# Mutating a nanobody against D-dopachrome decarboxylase

The target is D-dopachrome decarboxylase from Dermanyssoidea.

Target sequence: MPLCVLRTNLRHSAFGEDFHRLFSKCVADALNKPHEKVTVVLENEANMSRGGSKESTVWLTIESVGVFSAEKNKQISQTLRAHLRNLILVPENRVVITLRDLPKDELV

Starting nanobody, numbered sequentially along the chain: QVQLVESGGGLVRTGGSLRLSCAASGSTDALNKLKWYRQAPGLQREWIATIYKNYPNSYASSVEGRFTGSRENEETVYLYLNNLEPEDTAVYYCEVVDALRNDEYWGQGTQVTVSS

In silico complex, binder last:
């Protein structure tokens, strides 16, 4: 069950009415997980910066059971950055992704 | 700084068609994702379509199958309105966000009126 938190200083209007549906599908496909098992929390309009800049930034955290490894993480992050560039136009170098593998016993 | 101008609205009979355009000046990257909204008298503004450069377009269920968006070039996006109904009568707006600077831009709107 992928648990996603997307934190960003982007305004609400940068996200389309279709964002939750489209992004959840992107995550499900990238992790090879059922779409209905993906949870997405969008925390937009945050007071945040990166590299001393308040230009648009995204911090995406994904927690999931049994899908992360050093090799897979590179592919997952590249895929998700490309999707975010297309869905909300955020430059790929302004996206930080943290992937956390969960023990099965910790997802209750 | 982005300026958006909608055009192509007008009066048309039920079942008719119109082509709206949204022309931009100032930034071509902002048009990589352009949203169409409409606002009928007395109602809240309604999202109707998102036109992506590098992703499939999305449509609200109320217009899917009748409205089609396309990109003419880096500065102009079209919305084709087909099989128009009186309920489609509204002012139509385009909107973009300059994602890097997090700035939102709207056009002033173009009126579509569909008569019986």
């Amino acid at each position: 069950m992928p648990l996603c938190v997307l934190r960003t200083n982007l305004r609400h209007s940068a996200f389309g009415e279709d964002f939750h549906r489209l992004f959840s599908k992107c995550v499900a496909d990238a992790l090879n997980k059922p779409h209905e098992k993906v949870t997405v929390v969008l925390e937009n309009e945050a007071n945040m910066s990166r590299g001393g800049s308040k230009e648009s930034t995204v911090w995406l955290t994904i927690e999931s059971v049994g899908v992360f490894s050093a090799e897979k993480n590179k592919q997952i992050s590249q895929t998700l950055r490309a999707h975010l560039r297309n869905l909300i136009l955020v430059p790929e170098n302004r996206v930080v992704i943290t992937l956390r593998d969960l023990p099965k016993d910790e997802l209750v | 700084q982005v300026q958006l101008v909608e055009s192509g609205g007008g009066l048309v009979r039920t079942g008719g068609s119109l082509r709206l355009s949204c022309a931009a000046s100032g930034s071509t990257d902002a048009l990589n994702k352009l949203k169409w909204y409409r606002q009928a008298p007395g109602l809240q503004r309604e999202w109707i379509a998102t036109i992506y450069k590098n992703y499939p377009n999305s449509y609200a269920s109320s217009v899917e199958g009748r409205f089609t968006g396309s990109r003419e070039n880096e500065e102009t996006v079209y919305l084709y309105l087909n099989n128009l109904e009186p309920e489609d009568t509204a002012v139509y707006y385009c909107e973009v966000v300059d994602a890097l600077r997090n700035d939102e831009y709207w056009g002033q709107g173009t009126q579509v009126t569909v008569s019986s």

All structures and effects on binding described here are computed predictions that have not been tested by experiment.

## 1. Y55R + L100Y

Y55R + L100Y ranks far worse than the starting design, which remains the incumbent. The binder's Y55, in CDR2, lies against target C26, H83, N86 and L87, while L100, in CDR3, hydrogen-bonds through its backbone to target S56. The mutant cannot be placed reliably, so its contacts are unknown. Flexible, charged arginine may be a poor substitute for a ring on this helical surface.

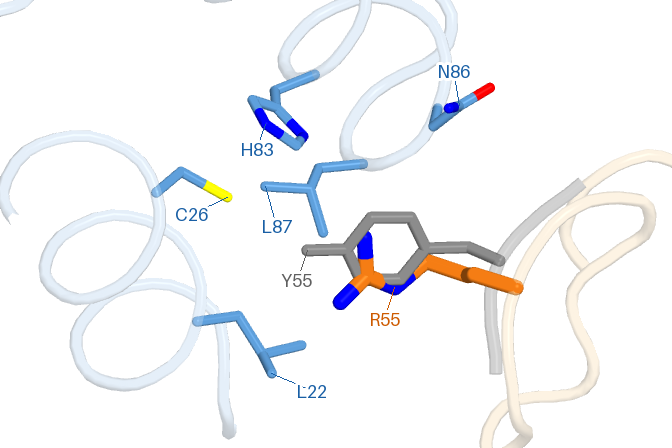
Y55R is shown with the old side chain in gray, the new one in orange, and target L22, C26, H83, N86 and L87 in blue. Here and below, any dashes link polar atoms that lie close in one sampled model; the discussion ignores those that don't recur across predictions.

## 2. Y52I + S58Q

Predicted binding is greatly reduced by Y52I + S58Q. In the incumbent, both CDR2 residues hydrogen-bond to target D18, and Y52 also rests on target L87. No dependable complex emerges for the mutant. Isoleucine may lack the ring's reach, and glutamine may be too long for serine's place.

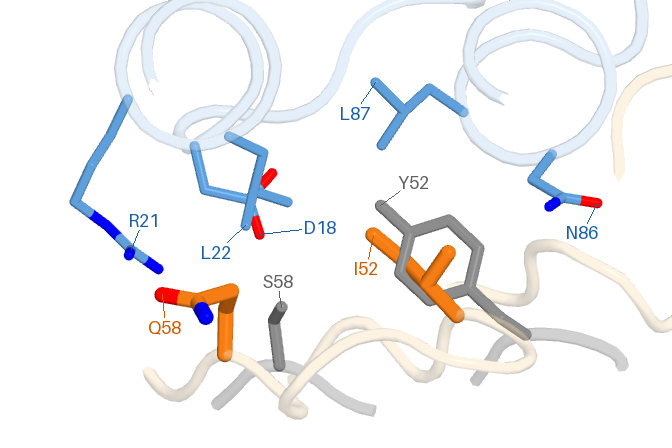
Y52I + S58Q appears beside target D18, R21, L22, N86 and L87.

## 3. A30I + E104D

The mutant A30I + E104D ranks lower. In CDR3, aspartate keeps the hydrogen bond to target S13 but loses glutamate's salt bridge and packing with target R11, probably because it is one methylene shorter. In CDR1, A30 only grazes target L89, and isoleucine finds no lasting contact.

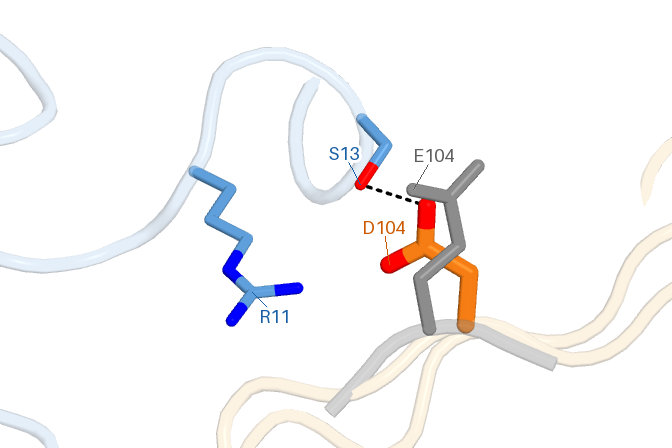
E104D is drawn with target R11 and S13.

## 4. S58P + N102V

With S58P + N102V, the design ranks far lower, and its binding mode is uncertain. The incumbent's N102, in CDR3, hydrogen-bonds to the backbone of target N9 and R11, which a valine side chain cannot do. Proline removes the hydroxyl facing target D18 and constrains the CDR2 backbone. Either mutation could be responsible.

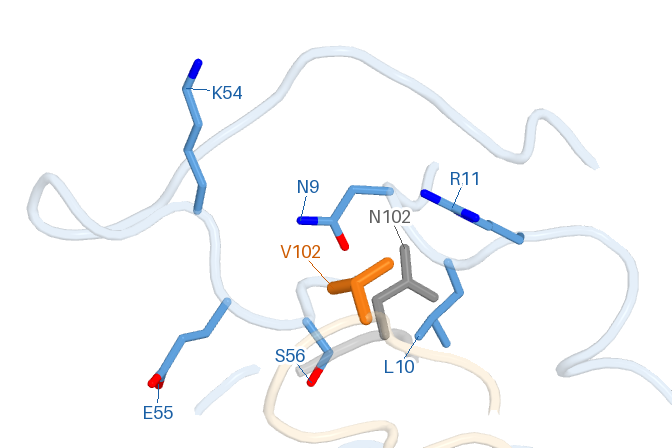
N102V is shown among target N9 to R11 and K54 to S56.

## 5. Y55D + E95I

Y55D + E95I greatly reduces predicted binding. Aspartate replaces the broad ring over target C26 and L87 with a small charged group, plausibly sacrificing packing. E95, in CDR3, only brushes target S13, but without a trustworthy model of the mutant its share cannot be judged.

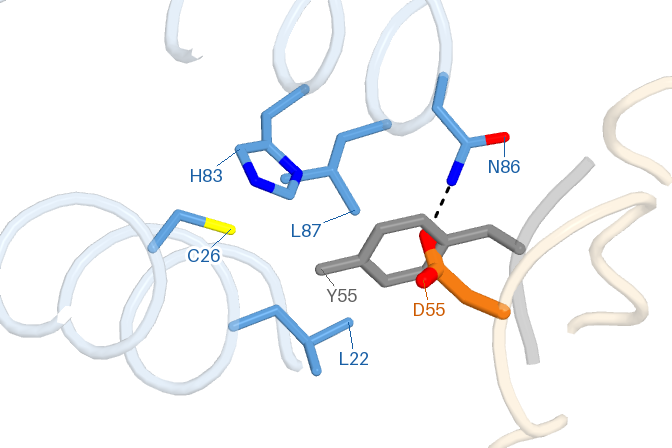
Y55D is seen against target L22, C26, H83, N86 and L87.

## 6. D29E + Y52W

The pair D29E + Y52W ranks far worse. E29, in CDR1, gains a salt bridge to target R85, W52 contacts target L22 as well as L87, and the binder's L100 meets target P91. However, target D18 loses its hydrogen bond from position 52 and its packing with binder S58. The bulky indole may disturb CDR2 enough to outweigh the gains.

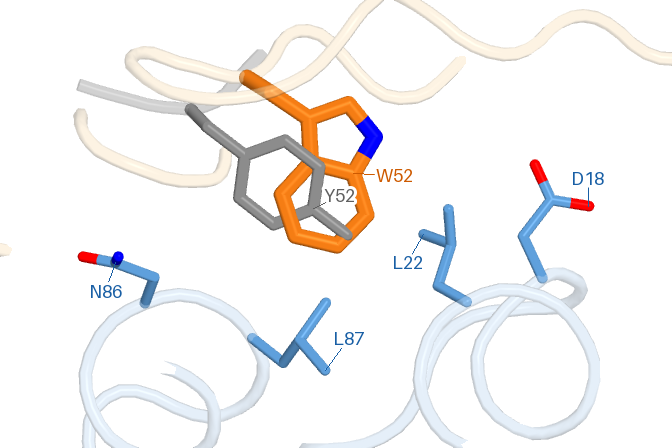
Y52W is drawn with target D18, L22, N86 and L87.

## 7. V97T + A99T + N102T

Predicted binding is sharply reduced for V97T + A99T + N102T, all in CDR3. T97 gains a hydrogen bond to the backbone of target S13 but leaves A14. T99 stays on target L89 without the bond to S56, and T102 touches target R11 without asparagine's hydrogen bonds. The loop seems to lose more anchoring than it gains.

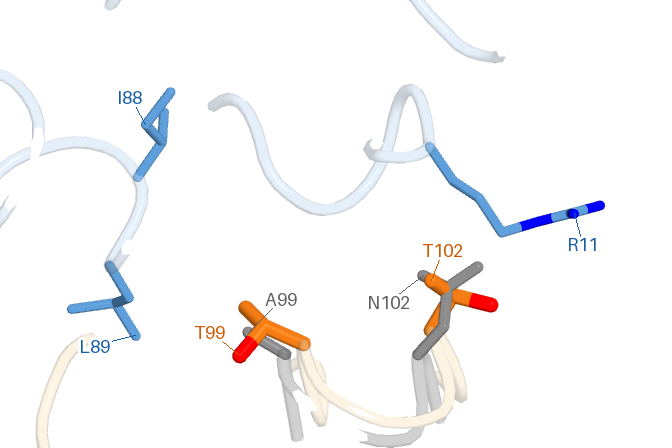
N102T and A99T appear with target R11, I88 and L89, the old binder superimposed on the new pose.

## 8. S58N + R101E

S58N + R101E ranks below the incumbent. N58 preserves serine's hydrogen bond and packing with target D18. In CDR3, R101 has only a glancing contact with target S56, and glutamate makes no steady one. These small differences do not explain the result.

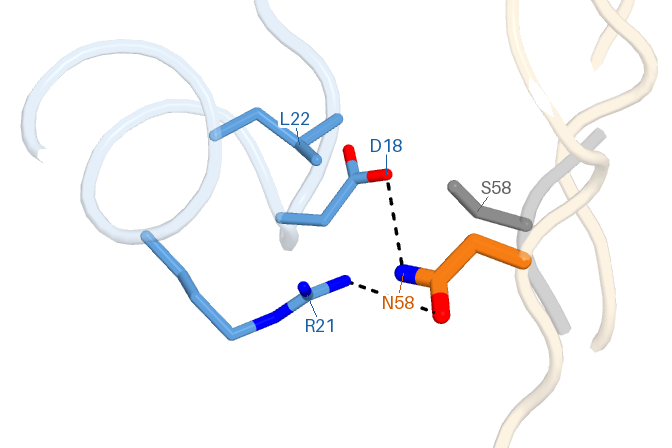
S58N is shown beside target D18, R21 and L22.

## 9. Y52D + Y55S

The combination Y52D + Y55S ranks far lower and has no well-defined position on the target. Both CDR2 rings covering target L87 are gone, and D52 would bring a negative charge near target D18. Lost packing and repulsion are both plausible causes.

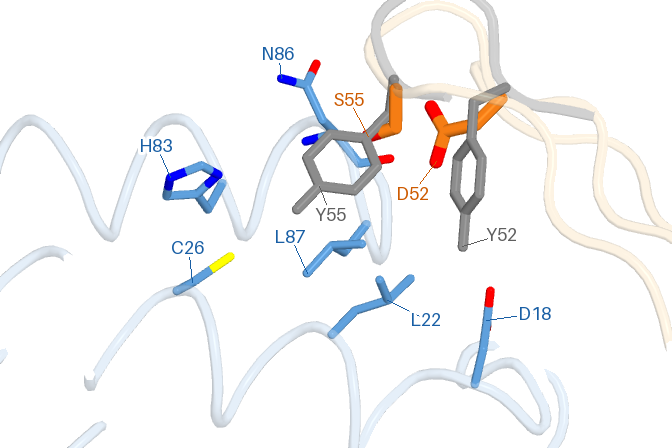
Y52D + Y55S is overlaid on the earlier design's pose, with target D18, L22, C26, H83, N86 and L87.

## 10. Y52L + N54L + L100F

Y52L + N54L + L100F leaves predicted binding much reduced. The original residues engage target D18 and L87, N86, and S56, respectively, while the new contacts cannot be assigned. Hydrophobicity alone may not replace a ring at binder position 52, although the other two mutations cloud that reading.

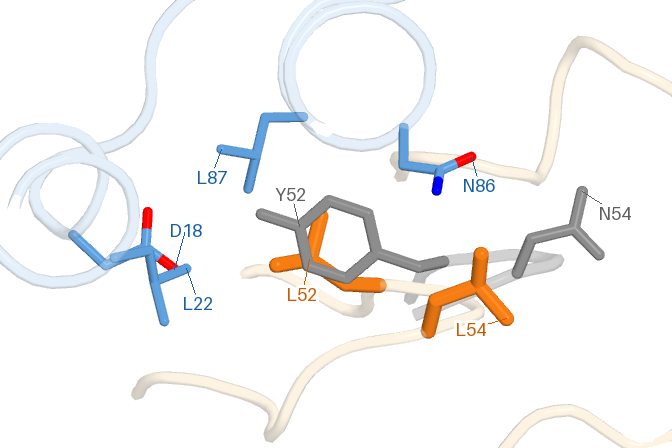
Y52L and N54L are drawn with target D18, L22, N86 and L87.

## 11. N32P + Y55M + D103W

The mutant N32P + Y55M + D103W ranks worse. M55 retains target N86 and L87 but loses C26 and H83, suggesting that a slender chain covers this patch less fully than a ring. P32, in CDR1, stays against target L89, while D103W, in CDR3, gives up a faint contact with target R11.

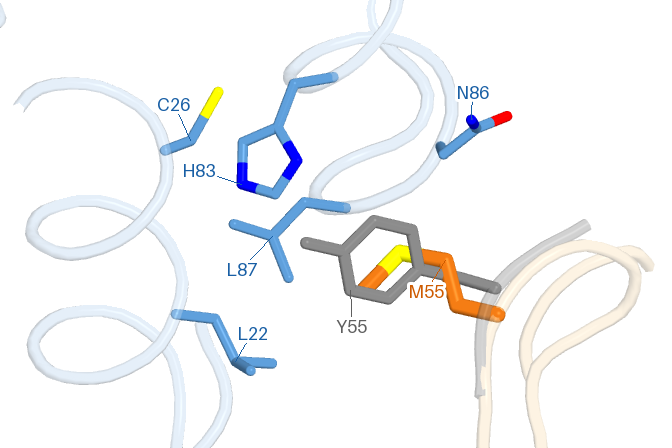
Y55M appears with target L22, C26, H83, N86 and L87.

## 12. A99F + N102H + D103R

With A99F + N102H + D103R, the design ranks far worse. F99 extends from target L89 to L10, A14 and I88, while the binder's V97 loses target A14. H102 keeps its own backbone bond to target R11 but lacks asparagine's bonds to the target backbone, and R103 has no stable partner. The added packing apparently cannot repay these losses.

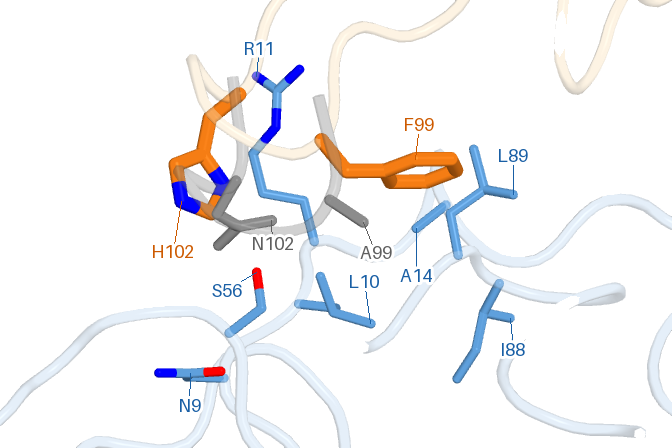
A99F and N102H are shown among target N9 to R11, A14, S56, I88 and L89.

## 13. Y55E + V97E

Predicted binding is reduced by Y55E + V97E. E55 hydrogen-bonds to target H83 and N86 but loses packing against C26 and H83. E97 lies on target S13 and A14, as valine does. Neither carboxylate forms a salt bridge, so the cost of partly shielding them from water may go uncompensated.

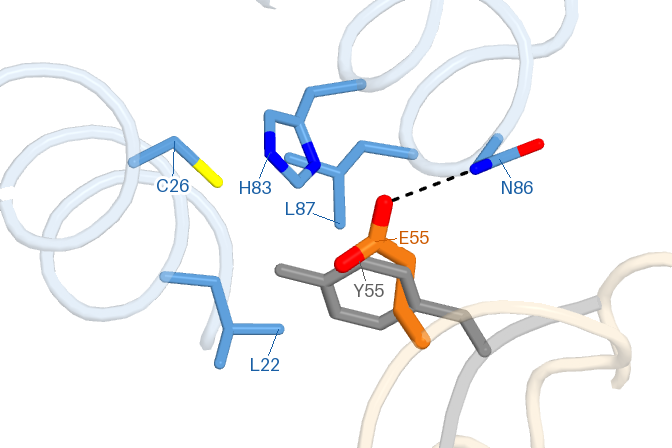
Y55E is seen against target L22, C26, H83, N86 and L87.

## 14. Y52S + Y55F

Y52S + Y55F ranks far below the incumbent, still the starting design. The modelled complex is too uncertain to interpret. Phenylalanine preserves the ring at position 55, whereas serine removes the one that position 52 lays on target L87, making Y52S the likelier cause.

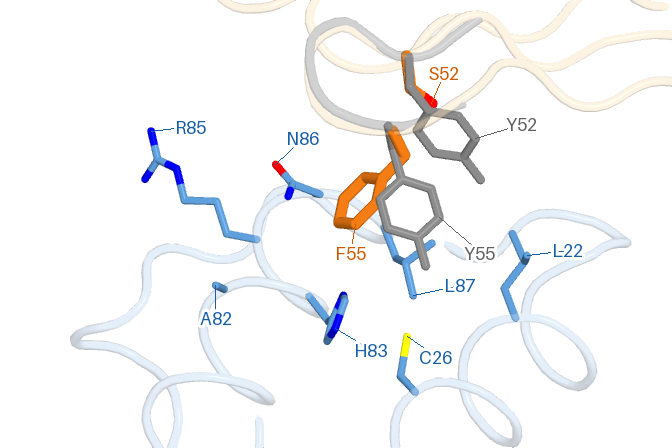
Y52S + Y55F is overlaid on the earlier design's pose, near target residues including L22, C26, H83, N86 and L87.

## 15. D29E + V97F

D29E + V97F ranks higher and becomes the incumbent. F97 keeps target S13 and A14 and also reaches L10, a suitable nonpolar partner for its ring. E29 forms a salt bridge with target R85. Elsewhere in the binder, D103 gains a salt bridge to target R11 and E104 settles against target S13. D29E also occurs in mutant 6, so its salt bridge does not guarantee improvement, but neither mutation is tested alone.

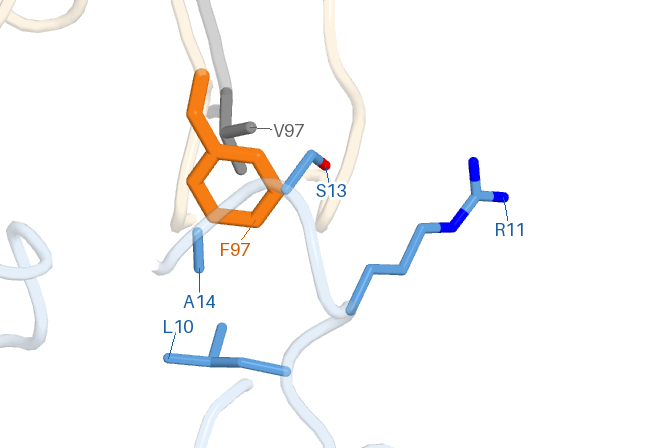
V97F is drawn with target L10, R11, S13 and A14.

## 16. Y52G + F97L

Against the new incumbent, Y52G + F97L ranks far worse and yields no reliable complex. Glycine deletes a side chain that now touches target L22 and L87 and bonds to D18, and it may also loosen CDR2. Leucine probably covers less of target L10, S13 and A14 than F97 does.

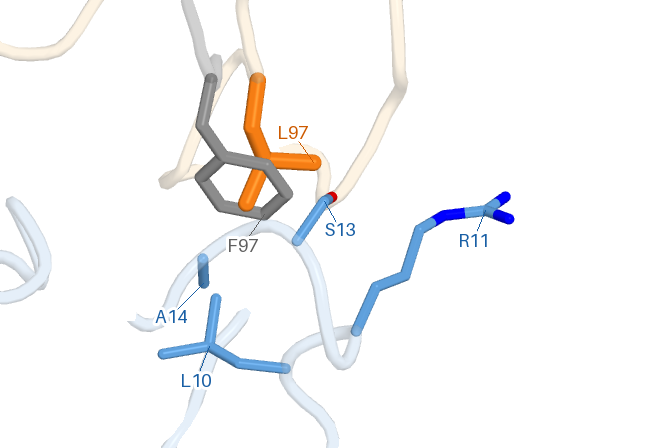
F97L appears beside target L10, R11, S13 and A14.

## 17. K35F + L100R

Predicted binding is improved by K35F + L100R, and both mutations are kept. In CDR1, F35 trades lysine's hydrogen bond to the backbone of target S13 for packing against G16. Glycine leaves its backbone exposed, which may suit a flat ring. R100 makes no persistent contact where leucine skimmed target S56 and P91, and the binder's Y52 loses target L22. The contacts point to F35, although its effect is not isolated.

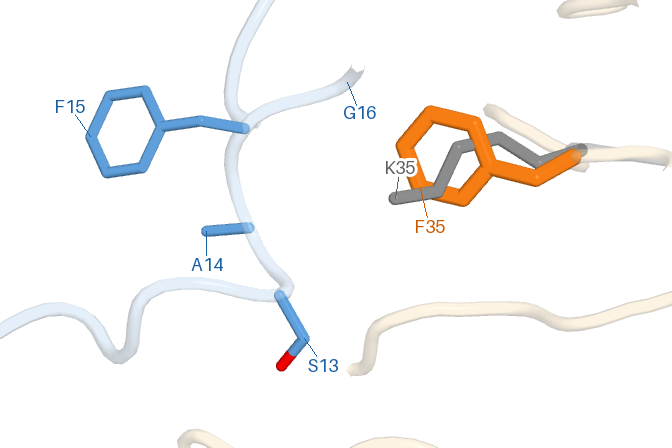
K35F is shown with target S13, A14, F15 and G16.

## 18. N32R + L34V + Y52F

N32R + L34V + Y52F ranks better and takes over as incumbent. F52 gives up the hydrogen bond to target D18 but adds L22 and N86 to its contact with L87, suggesting that the ring matters more than the hydroxyl. R32 lies along target R85 and L89, and this packing may offset the nearness of two positive charges. Position 34, in CDR1, has no steady target contact before or after.

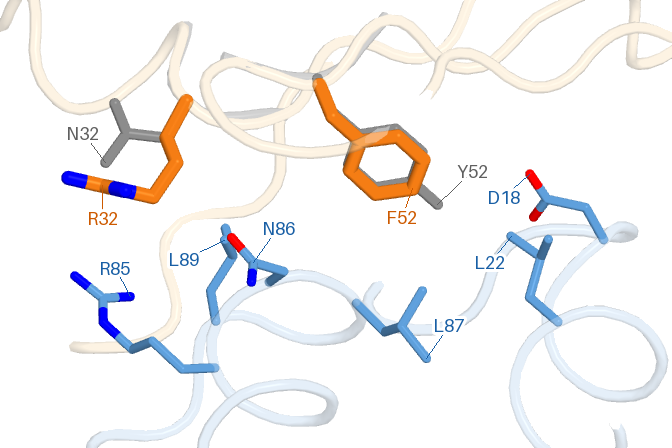
Y52F and N32R are drawn with target D18, L22, R85, N86, L87 and L89.

## 19. R32L + F35Y + S58R

The mutant R32L + F35Y + S58R ranks lower. L32 removes both the like-charge pairing and the packing with target R85. Y35 adds hydrogen bonds to the backbone of target S13, A14 and G16. R58 replaces serine's hydrogen bonds to target D18 and R21 with a salt bridge to D18 and a contact with L22, but sits near positive R21. Meanwhile, binder T50 loses its bond to target D18, and F52 loses target L22. Disruption of CDR2 may outweigh the new polar contacts.

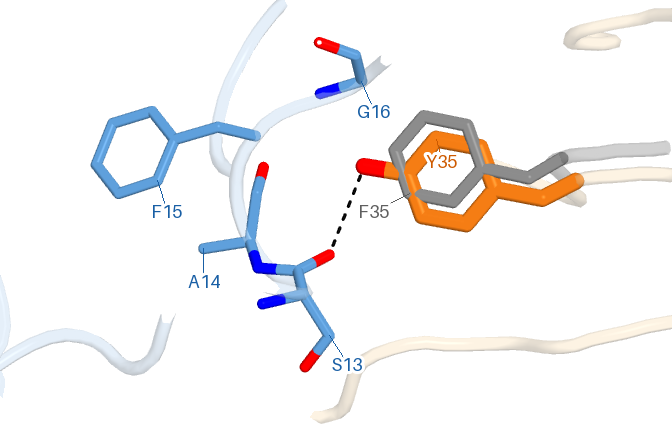
F35Y appears with target S13, A14, F15 and G16.

## The final design and what the target favors

Mutant 18 is the best design overall. It carries D29E + N32R + L34V + K35F + Y52F + V97F + L100R and ranks far higher than the start, with a confidently modelled interface.

Final sequence: QVQLVESGGGLVRTGGSLRLSCAASGSTEALRKVFWYRQAPGLQREWIATIFKNYPNSYASSVEGRFTGSRENEETVYLYLNNLEPEDTAVYYCEVFDARRNDEYWGQGTQVTVSS

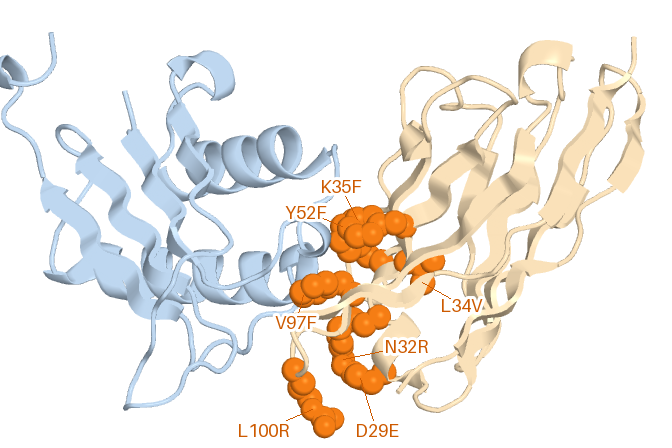
The final complex shows the target in pale blue and the binder in pale orange, with side chains that differ from the start as orange spheres.

Because mutations come in groups, preferences at single positions are inferences. On the target's helices, the predictions favor two binder rings: F52 against L22, N86 and L87, and Y55 against H83, N86 and L87. Beside them, the small hydroxyl side chains of binder T50 and S58 engage target D18, while framework W47 rests on target E17 and D18.

Along target residues 9 to 16, the predictions favor phenylalanine at binder positions 35 and 97, asparagine at 102 for bonds to the target backbone, aspartate at 103 for target R11, and glutamate at 104 for target S13. In CDR1, they favor long side chains: E29 pairs with target R85, R32 covers target R85 and L89, and K33 bonds to the backbone of target A14 and L87.

The predictions disfavor designs with a nonaromatic residue or tryptophan at 52, and those that replace Y55, S58 or N102. Extra contacts tend not to help when they come at the expense of these anchors.